Designing an antibody against a Sphingomonas polyhydroxyalkanoic acid system protein

The target was a polyhydroxyalkanoic acid system family protein from Sphingomonas: MASVDFDIPHELGQAEARRRIEQGLPKLEAHIPGGGQVQSEWPADDRLMLTIIAMGQTVKADMNIADRAITGTVAIPMMLSMMAGPISEFVKTSAEKMLAKA

The starting antibody Fv, with heavy chain (HC) and light chain (LC) each numbered sequentially, was: VH: EVQLVESGGGLVKPGGSLRLSCAASGYTVIDHKTHWVRQAPGKGLEWIGYIIALIGLVHYNEKFKTRFTISVDKAKNSAYLQMNSLRAEDTAVYYCTRSKIFFRKFDYWGQGTLVTVSS VL: DIQMTQSPSSLSASVGDRVTITCRASEDIDELLAWYQQKPGKVPKLLIYDADFLQTGVPSRFSGTGSGTDYTLTISSLQPEDVATYFCQQGGKNPLTFGQGTKLEIK

A model of the two together, with the target as the first chain:
Amino acid sequence: MASVDFDIPHELGQAEARRRIEQGLPKLEAHIPGGGQVQSEWPADDRLMLTIIAMGQTVKADMNIADRAITGTVAIPMMLSMMAGPISEFVKTSAEKMLAKA
Amino acid sequence: EVQLVESGGGLVKPGGSLRLSCAASGYTVIDHKTHWVRQAPGKGLEWIGYIIALIGLVHYNEKFKTRFTISVDKAKNSAYLQMNSLRAEDTAVYYCTRSKIFFRKFDYWGQGTLVTVSS
Amino acid sequence: DIQMTQSPSSLSASVGDRVTITCRASEDIDELLAWYQQKPGKVPKLLIYDADFLQTGVPSRFSGTGSGTDYTLTISSLQPEDVATYFCQQGGKNPLTFGQGTKLEIK
């Protein structure tokens, strides 16, 4: 397992950041090369867990949505370890776009 | 500076074959999807497909899948479009363009190479 | 395949006018829509992505909006250099498809 950590600052507050992230989650499946599935769950108000199935592999993200940042980790299977850089860029860019959109 | 340059266009007879090249500079093709898009005279843009060099994944518009093949040479930082069984309706300017691996917008385009299929 | 229908096919406007071009998708594309400008004799240039995000280096007079199947490109104050054909492109589903284009001319 490779892993990618991220820390994405914002000034929205926890509730608004969560609302914007939750609004953007349905768009994620369109970005999966070759097609795939995204499943999300919210084990707490400030915690999001994503399960992403792509190219026969499972990628998991676990993140905390706080008042001033979204932080977390993406666990990447060994077969996709070369994708760690592109995945890191995608997580950062996608979160920033979701947070920018009211 | 990011640049894509297409080459290999020209005149070919119906039923013929042609290979187009897309030379990239200012970035590595490994970091992006390389797409092929064409524009027939007086017509709109038509997406052909892409390759992700990093993982060898190719995705085609089904319209072209049986006649066209997309490939990459990582050492030359280049992508290719092999076109077989060419028809008059394949006459177009062929562009290569890129998007980030997880994205579906085309931020840089080559200047295109003209393919003319005619007797 | 998702069909993209642009309206109008062509349009003439004066410098300083507000210009609106629409794009309709045959099914929901979840705001995964880009707008391109293609000036005569030039390659396409990305203006707007994901319906309403302005690409770096694009003048702020360009903006996008829309959701579901209906999307709009707006030029708030038309400039002479905006003479071009404008295309929308959906990224919601393969194959990626483009609108037929809108020619914009100055009166």

All structures and binding effects described here were predicted by computation, not measured.

The HC R104M variant showed improved predicted binding. In CDR-H3, the arginine had hydrogen bonded to the backbone of target A30, whereas methionine made no lasting contact. The contacts did not explain the gain, though shedding a positive charge may have suited a site with several lysines. This variant became the parent.

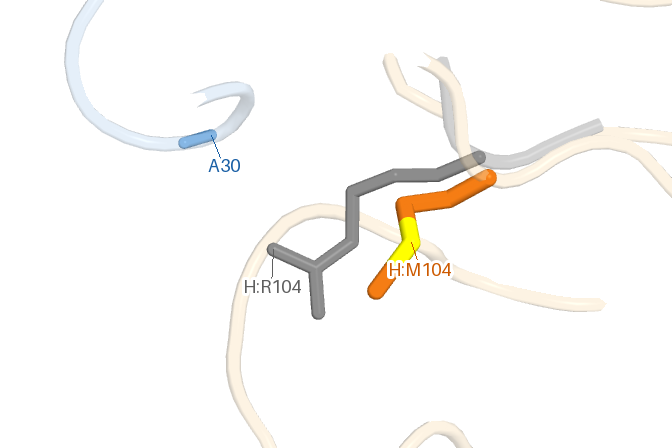
HC R104M near target A30, with the old side chain in gray, the new one in orange and target residues in blue. Each close-up shows one of several predicted models, with close polar atoms joined by dashes; the text counts only contacts that most of the models share.

Relative to the parent, HC F103Y was predicted to bind better. This CDR-H3 phenylalanine had rested against target H31, F90 and T93, and tyrosine kept only the first two. Its hydroxyl made the ring more polar, but no new hydrogen bond appeared to account for the improvement. The change was carried forward.

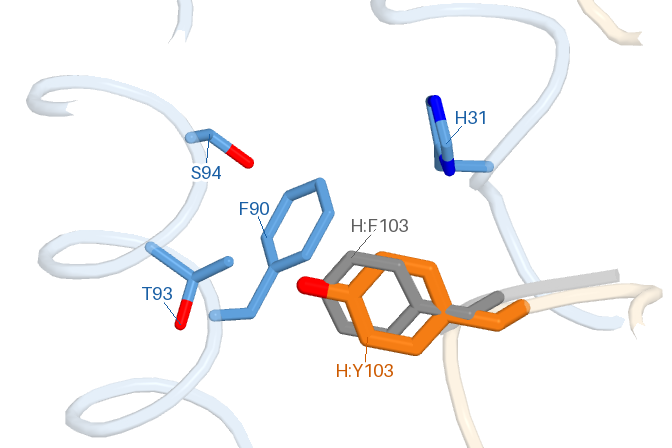
HC F103Y with target H31, F90, T93 and S94.

On the next prediction, LC E31F would weaken binding. The CDR-L1 glutamate had formed salt bridges with target K27 and K101, while phenylalanine merely lay against K27. A neutral ring was presumably a poor trade for an acid that paired with two lysines. The parent stayed.

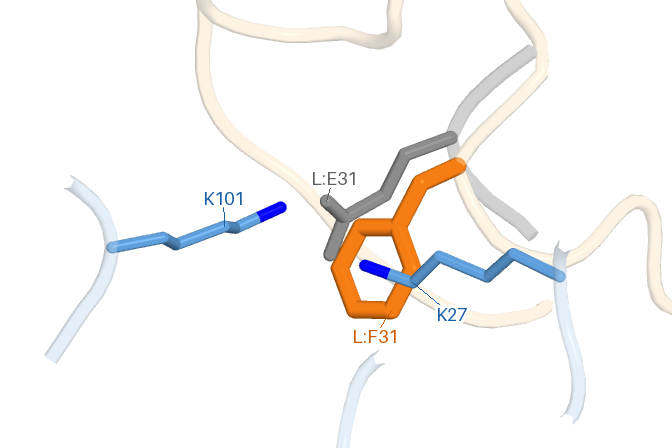
LC E31F with target K27 and K101.

Together, HC Y50F and LC G92R made little difference to predicted binding. In CDR-H2, removing the tyrosine hydroxyl exchanged a hydrogen bond to the backbone of target G34 for packing against the neighboring P33. In CDR-L3, arginine only grazed target A30, as glycine had. The hydrogen bond looked dispensable, although the two changes could have offset each other. Neither was kept.

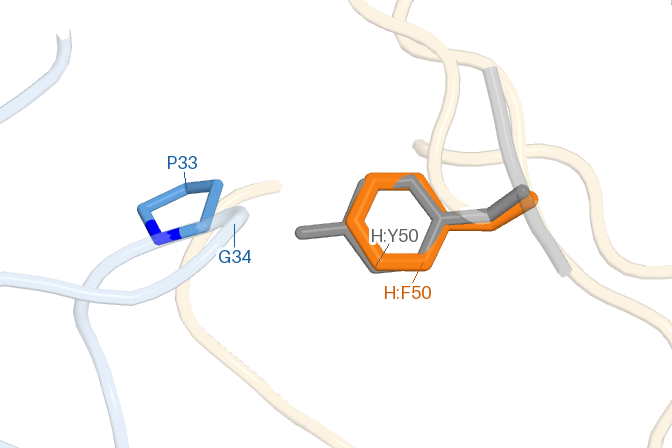
HC Y50F with target P33 and G34.

Modelled binding after HC L54V and HC L57I moved downward. Both sat in CDR-H2. Valine still met target M82 and M83, while isoleucine kept target M55 but lost P33, and HC K100 gained packing against target E89. Both replacements branch closer to the backbone than leucine and may have fitted less well, but their effects could not be separated. Both leucines stayed.

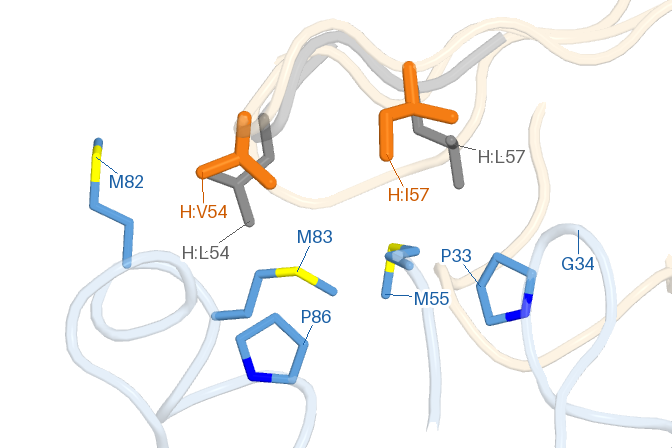
HC L54V and HC L57I with target P33, G34, M55, M82, M83 and P86.

Variant HC Y50R behaved as a severely compromised binder in the prediction. Arginine lost the hydrogen bond to target G34 and found no stable partner. HC H59 also left G34, and HC Y103 shifted from target H31 to T93. Added packing at target E89 and K101 did not compensate. A charge was probably hard to accommodate beside the uncharged P33 and G34 loop of the target, and the change was dropped.

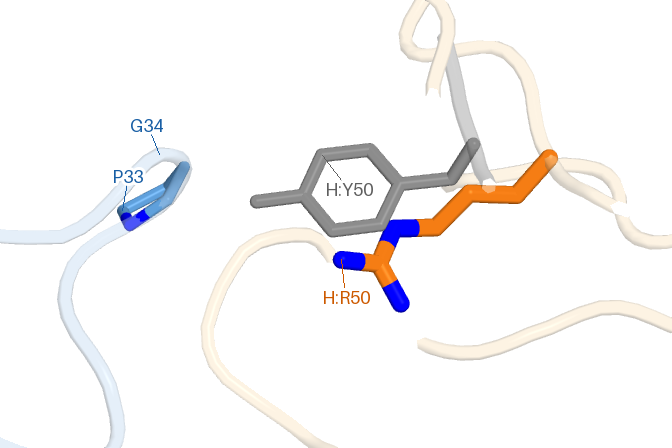
HC Y50R with target P33 and G34.

The HC I101E variant showed reduced predicted binding. The CDR-H3 isoleucine had leaned on target P86, and glutamate touched both P86 and M83. Despite the extra contact, these nonpolar helical residues offered a carboxylate nothing to pair with, so it likely gave up water for little return. Isoleucine was retained.

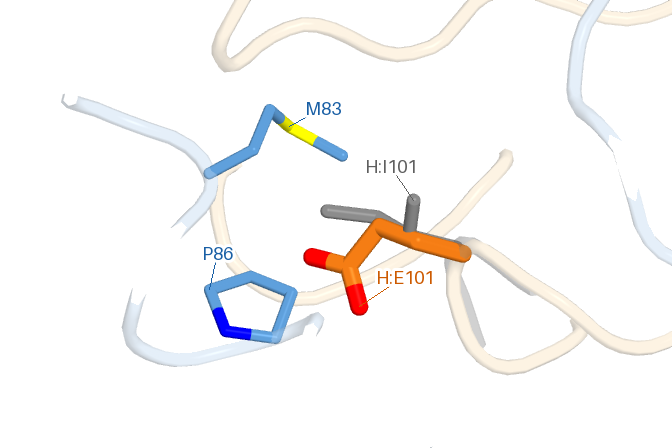
HC I101E with target M83 and P86.

Compared with the parent, HC I55K was expected to bind far worse. In CDR-H2, isoleucine had nestled among three target methionines, M55, M82 and M83. Lysine lost all three and only brushed target M79, suggesting that this greasy cluster needed a hydrophobic partner. The parent was unchanged.

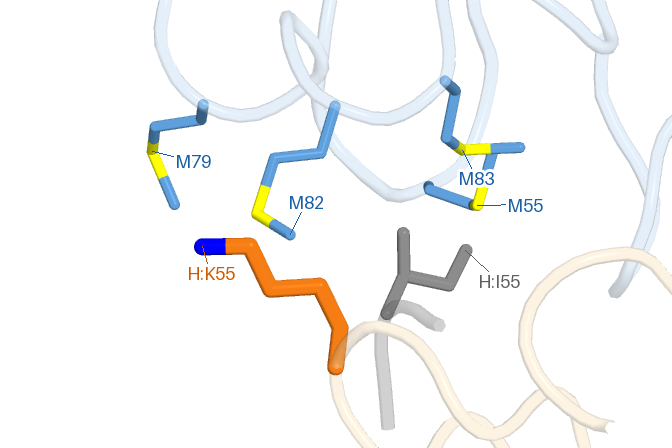
HC I55K with target M55, M79, M82 and M83.

By the prediction, HC Y50T would make binding weaker. Threonine made no persistent target contact, so the tyrosine's hydrogen bond to target G34 disappeared. HC H59 lost its contact with G34 too, while HC K100 gained packing on target E89. Threonine has a hydroxyl, but was probably too small to fill the ring's space. It was not kept.

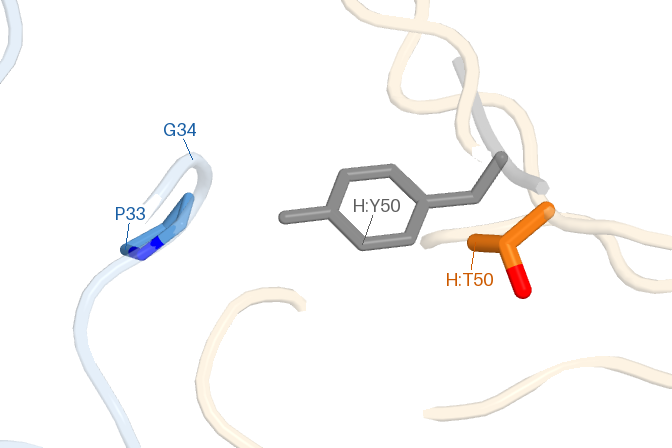
HC Y50T with target P33 and G34.

The combination of HC Y103E and LC D30L was predicted to improve binding. Glutamate gave up the tyrosine's packing against target H31 and F90 and formed a salt bridge with target K97. In CDR-L1, the aspartate had touched target K27 without a salt bridge, and leucine covered both K27 and P26. LC F53, in CDR-L2, also gained contact with target K101. The new charge pair and the wider nonpolar contact were both plausible contributors, but neither change was tested alone. This variant became the parent.

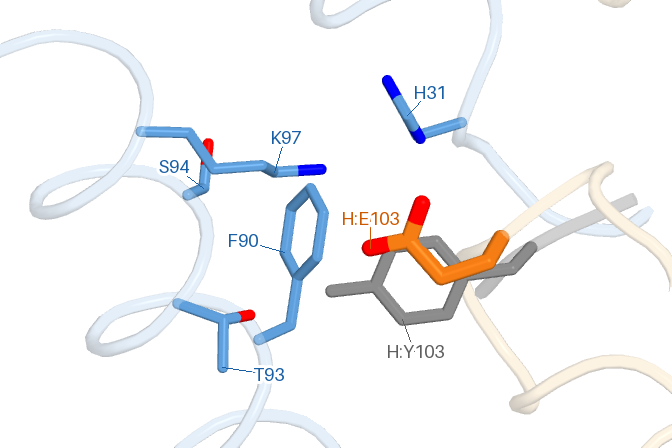
HC Y103E with target H31, F90, T93, S94 and K97.

Per the model, binding fell sharply after HC I52N and LC D52H. In CDR-H2, asparagine lost the isoleucine's packing against target P33, and both HC Y50 and HC H59 came away from target G34. In CDR-L2, histidine lost the aspartate's salt bridge to target K101. With two separate patches disturbed, this variant alone could not show which mattered more. Both changes were discarded.

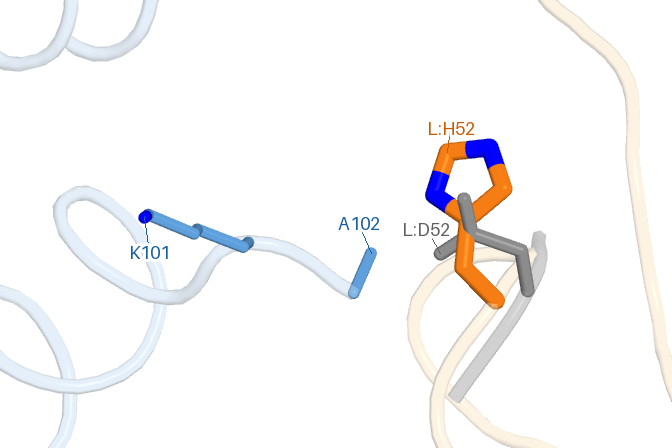
LC D52H with target K101 and A102.

Variant LC L30M was predicted to be about equivalent to the parent. Methionine lay against target P26 and K27 just as leucine had. Either nonpolar side chain could apparently cover the proline ring and the hydrocarbon part of the lysine. Leucine stayed.

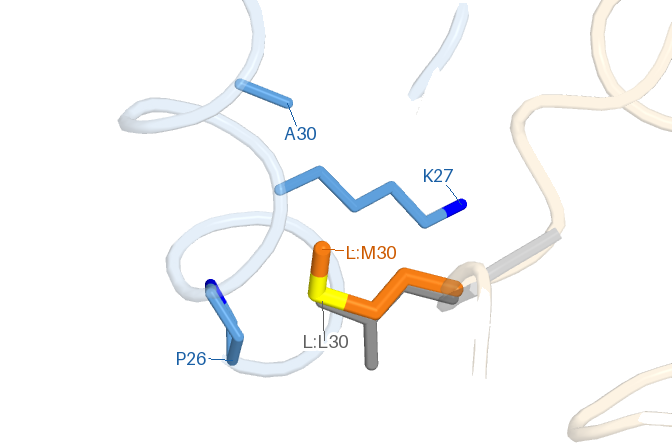
LC L30M with target P26, K27 and A30.

The HC Y50L variant showed essentially unchanged predicted binding. Leucine held no steady target contact, and both the hydrogen bond and the HC H59 contact at target G34 were lost. LC L30 also left target P26, while LC E31 gained packing against target K27. Threonine and arginine had lost the same G34 contacts and fared worse, albeit in an earlier parent, so those contacts could not explain the differences. Position 50 seemed instead to need a sizeable, largely nonpolar side chain. Tyrosine was retained.

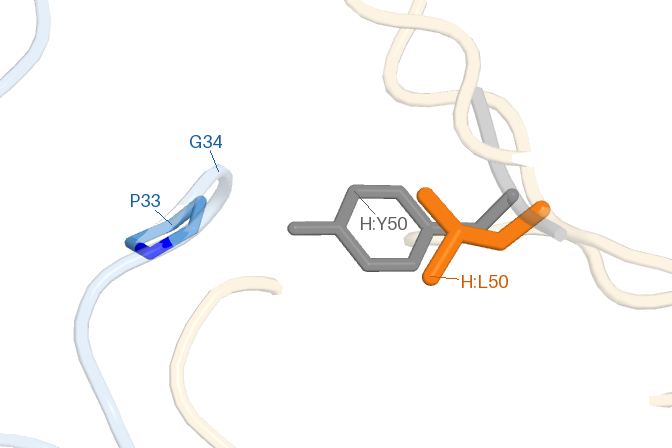
HC Y50L with target P33 and G34.

Relative to the parent, HC L54K was expected to bind about the same. Lysine preserved the leucine's contacts with target M82 and M83 and added P86. Unlike at neighboring HC position 55, its hydrocarbon stem could perhaps do the packing while its charge stayed in water. The change was not adopted.

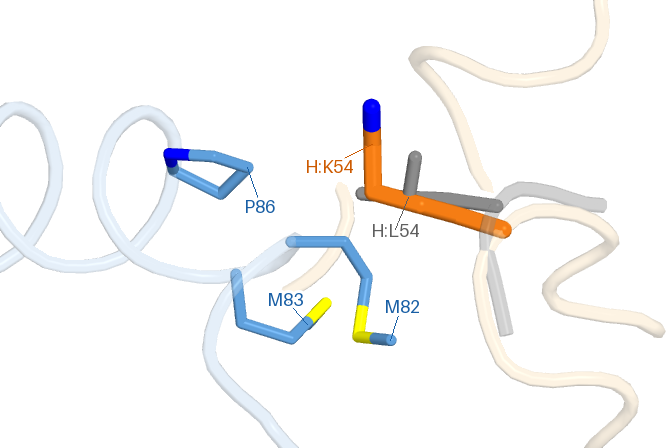
HC L54K with target M82, M83 and P86.

On this prediction, LC D52N would leave binding much as it was. Neutral asparagine lost the salt bridge to target K101, and LC F53 slipped off that lysine too. The bridge therefore seemed to contribute little. That pointed toward HC I52N as the cause of the earlier steep drop, although histidine at LC position 52 might have carried its own cost. The aspartate stayed.

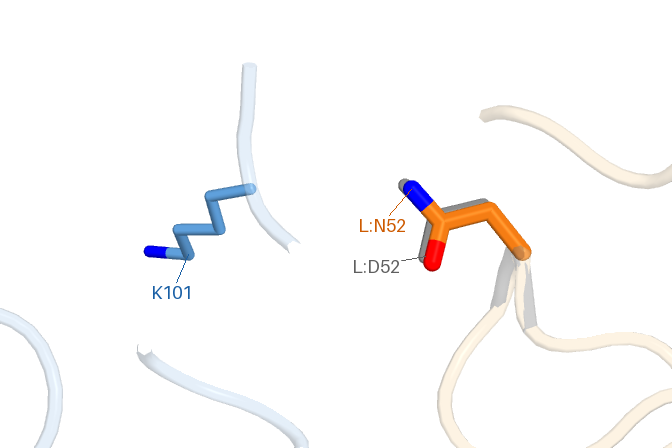
LC D52N with target K101.

Together, HC L57N and HC F102I were predicted to impair binding severely. Asparagine lost the leucine's contacts with target P33 and M55. In CDR-H3, phenylalanine had packed against target P33, M83, P86, I87 and F90 and made a backbone hydrogen bond to target H31. Isoleucine still touched H31 and the four helical residues, but lost P33 and the hydrogen bond. Contact with target M83 also passed from HC L54 to HC I101. Uncovering P33 from two sides was a plausible cause, though neither change could be blamed individually. The parent was kept.

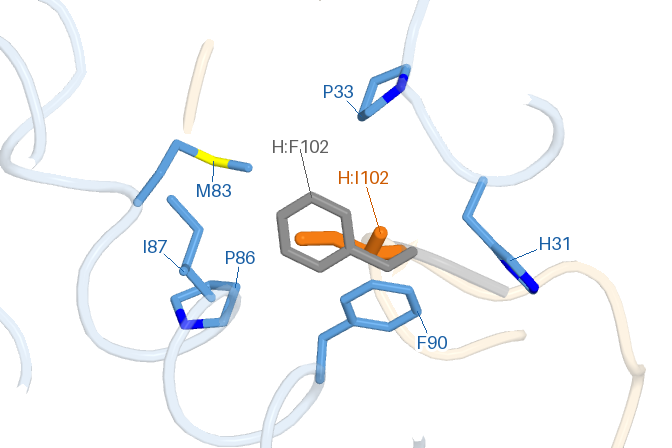
HC F102I with target H31, P33, M83, P86, I87 and F90.

The best design overall carried HC R104M, HC F103E (by way of tyrosine) and LC D30L. It was predicted to bind far better than the starting antibody, with a confidently modelled interface.

Its sequence was: VH: EVQLVESGGGLVKPGGSLRLSCAASGYTVIDHKTHWVRQAPGKGLEWIGYIIALIGLVHYNEKFKTRFTISVDKAKNSAYLQMNSLRAEDTAVYYCTRSKIFEMKFDYWGQGTLVTVSS VL: DIQMTQSPSSLSASVGDRVTITCRASEDILELLAWYQQKPGKVPKLLIYDADFLQTGVPSRFSGTGSGTDYTLTISSLQPEDVATYFCQQGGKNPLTFGQGTKLEIK

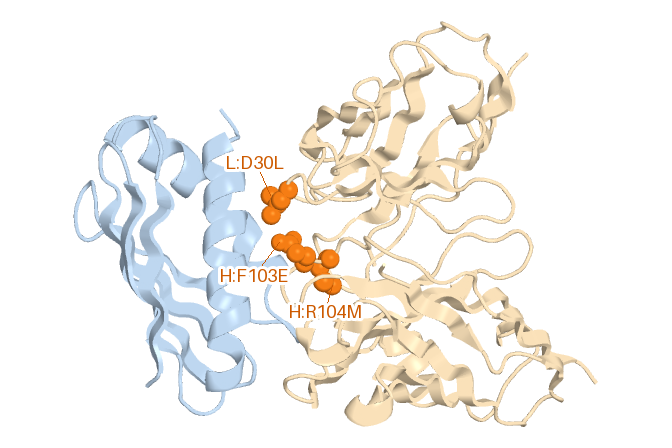
The final complex, with the target in pale blue, the binder in pale orange and side chains that differ from the start as orange spheres.

The predictions favored a hydrophobic core against the target's P33 loop, its methionines M55, M82 and M83, and the helical face bearing P86, I87 and F90. HC I55 and I101 supplied nonpolar packing there, and a charged replacement at either was unfavorable. HC I52, L57 and F102 also looked worth preserving, though each was changed only as part of a pair. HC position 50 favored nonpolar bulk over a small polar or positively charged residue, whereas HC position 54 tolerated lysine.

Around that core, the predictions favored acids facing the target's lysines, notably LC E31 between K27 and K101, where phenylalanine was a poor substitute. The best design also paired HC E103 and LC D50 with target K97, and HC K100 with target E89, while the LC D52 salt bridge appeared optional. Leucine and methionine served about equally at LC position 30, over target P26 and K27, and methionine was preferred to arginine at HC position 104. The main things to avoid were charges pressed into the hydrophobic patch and changes that stripped the packing from target P33.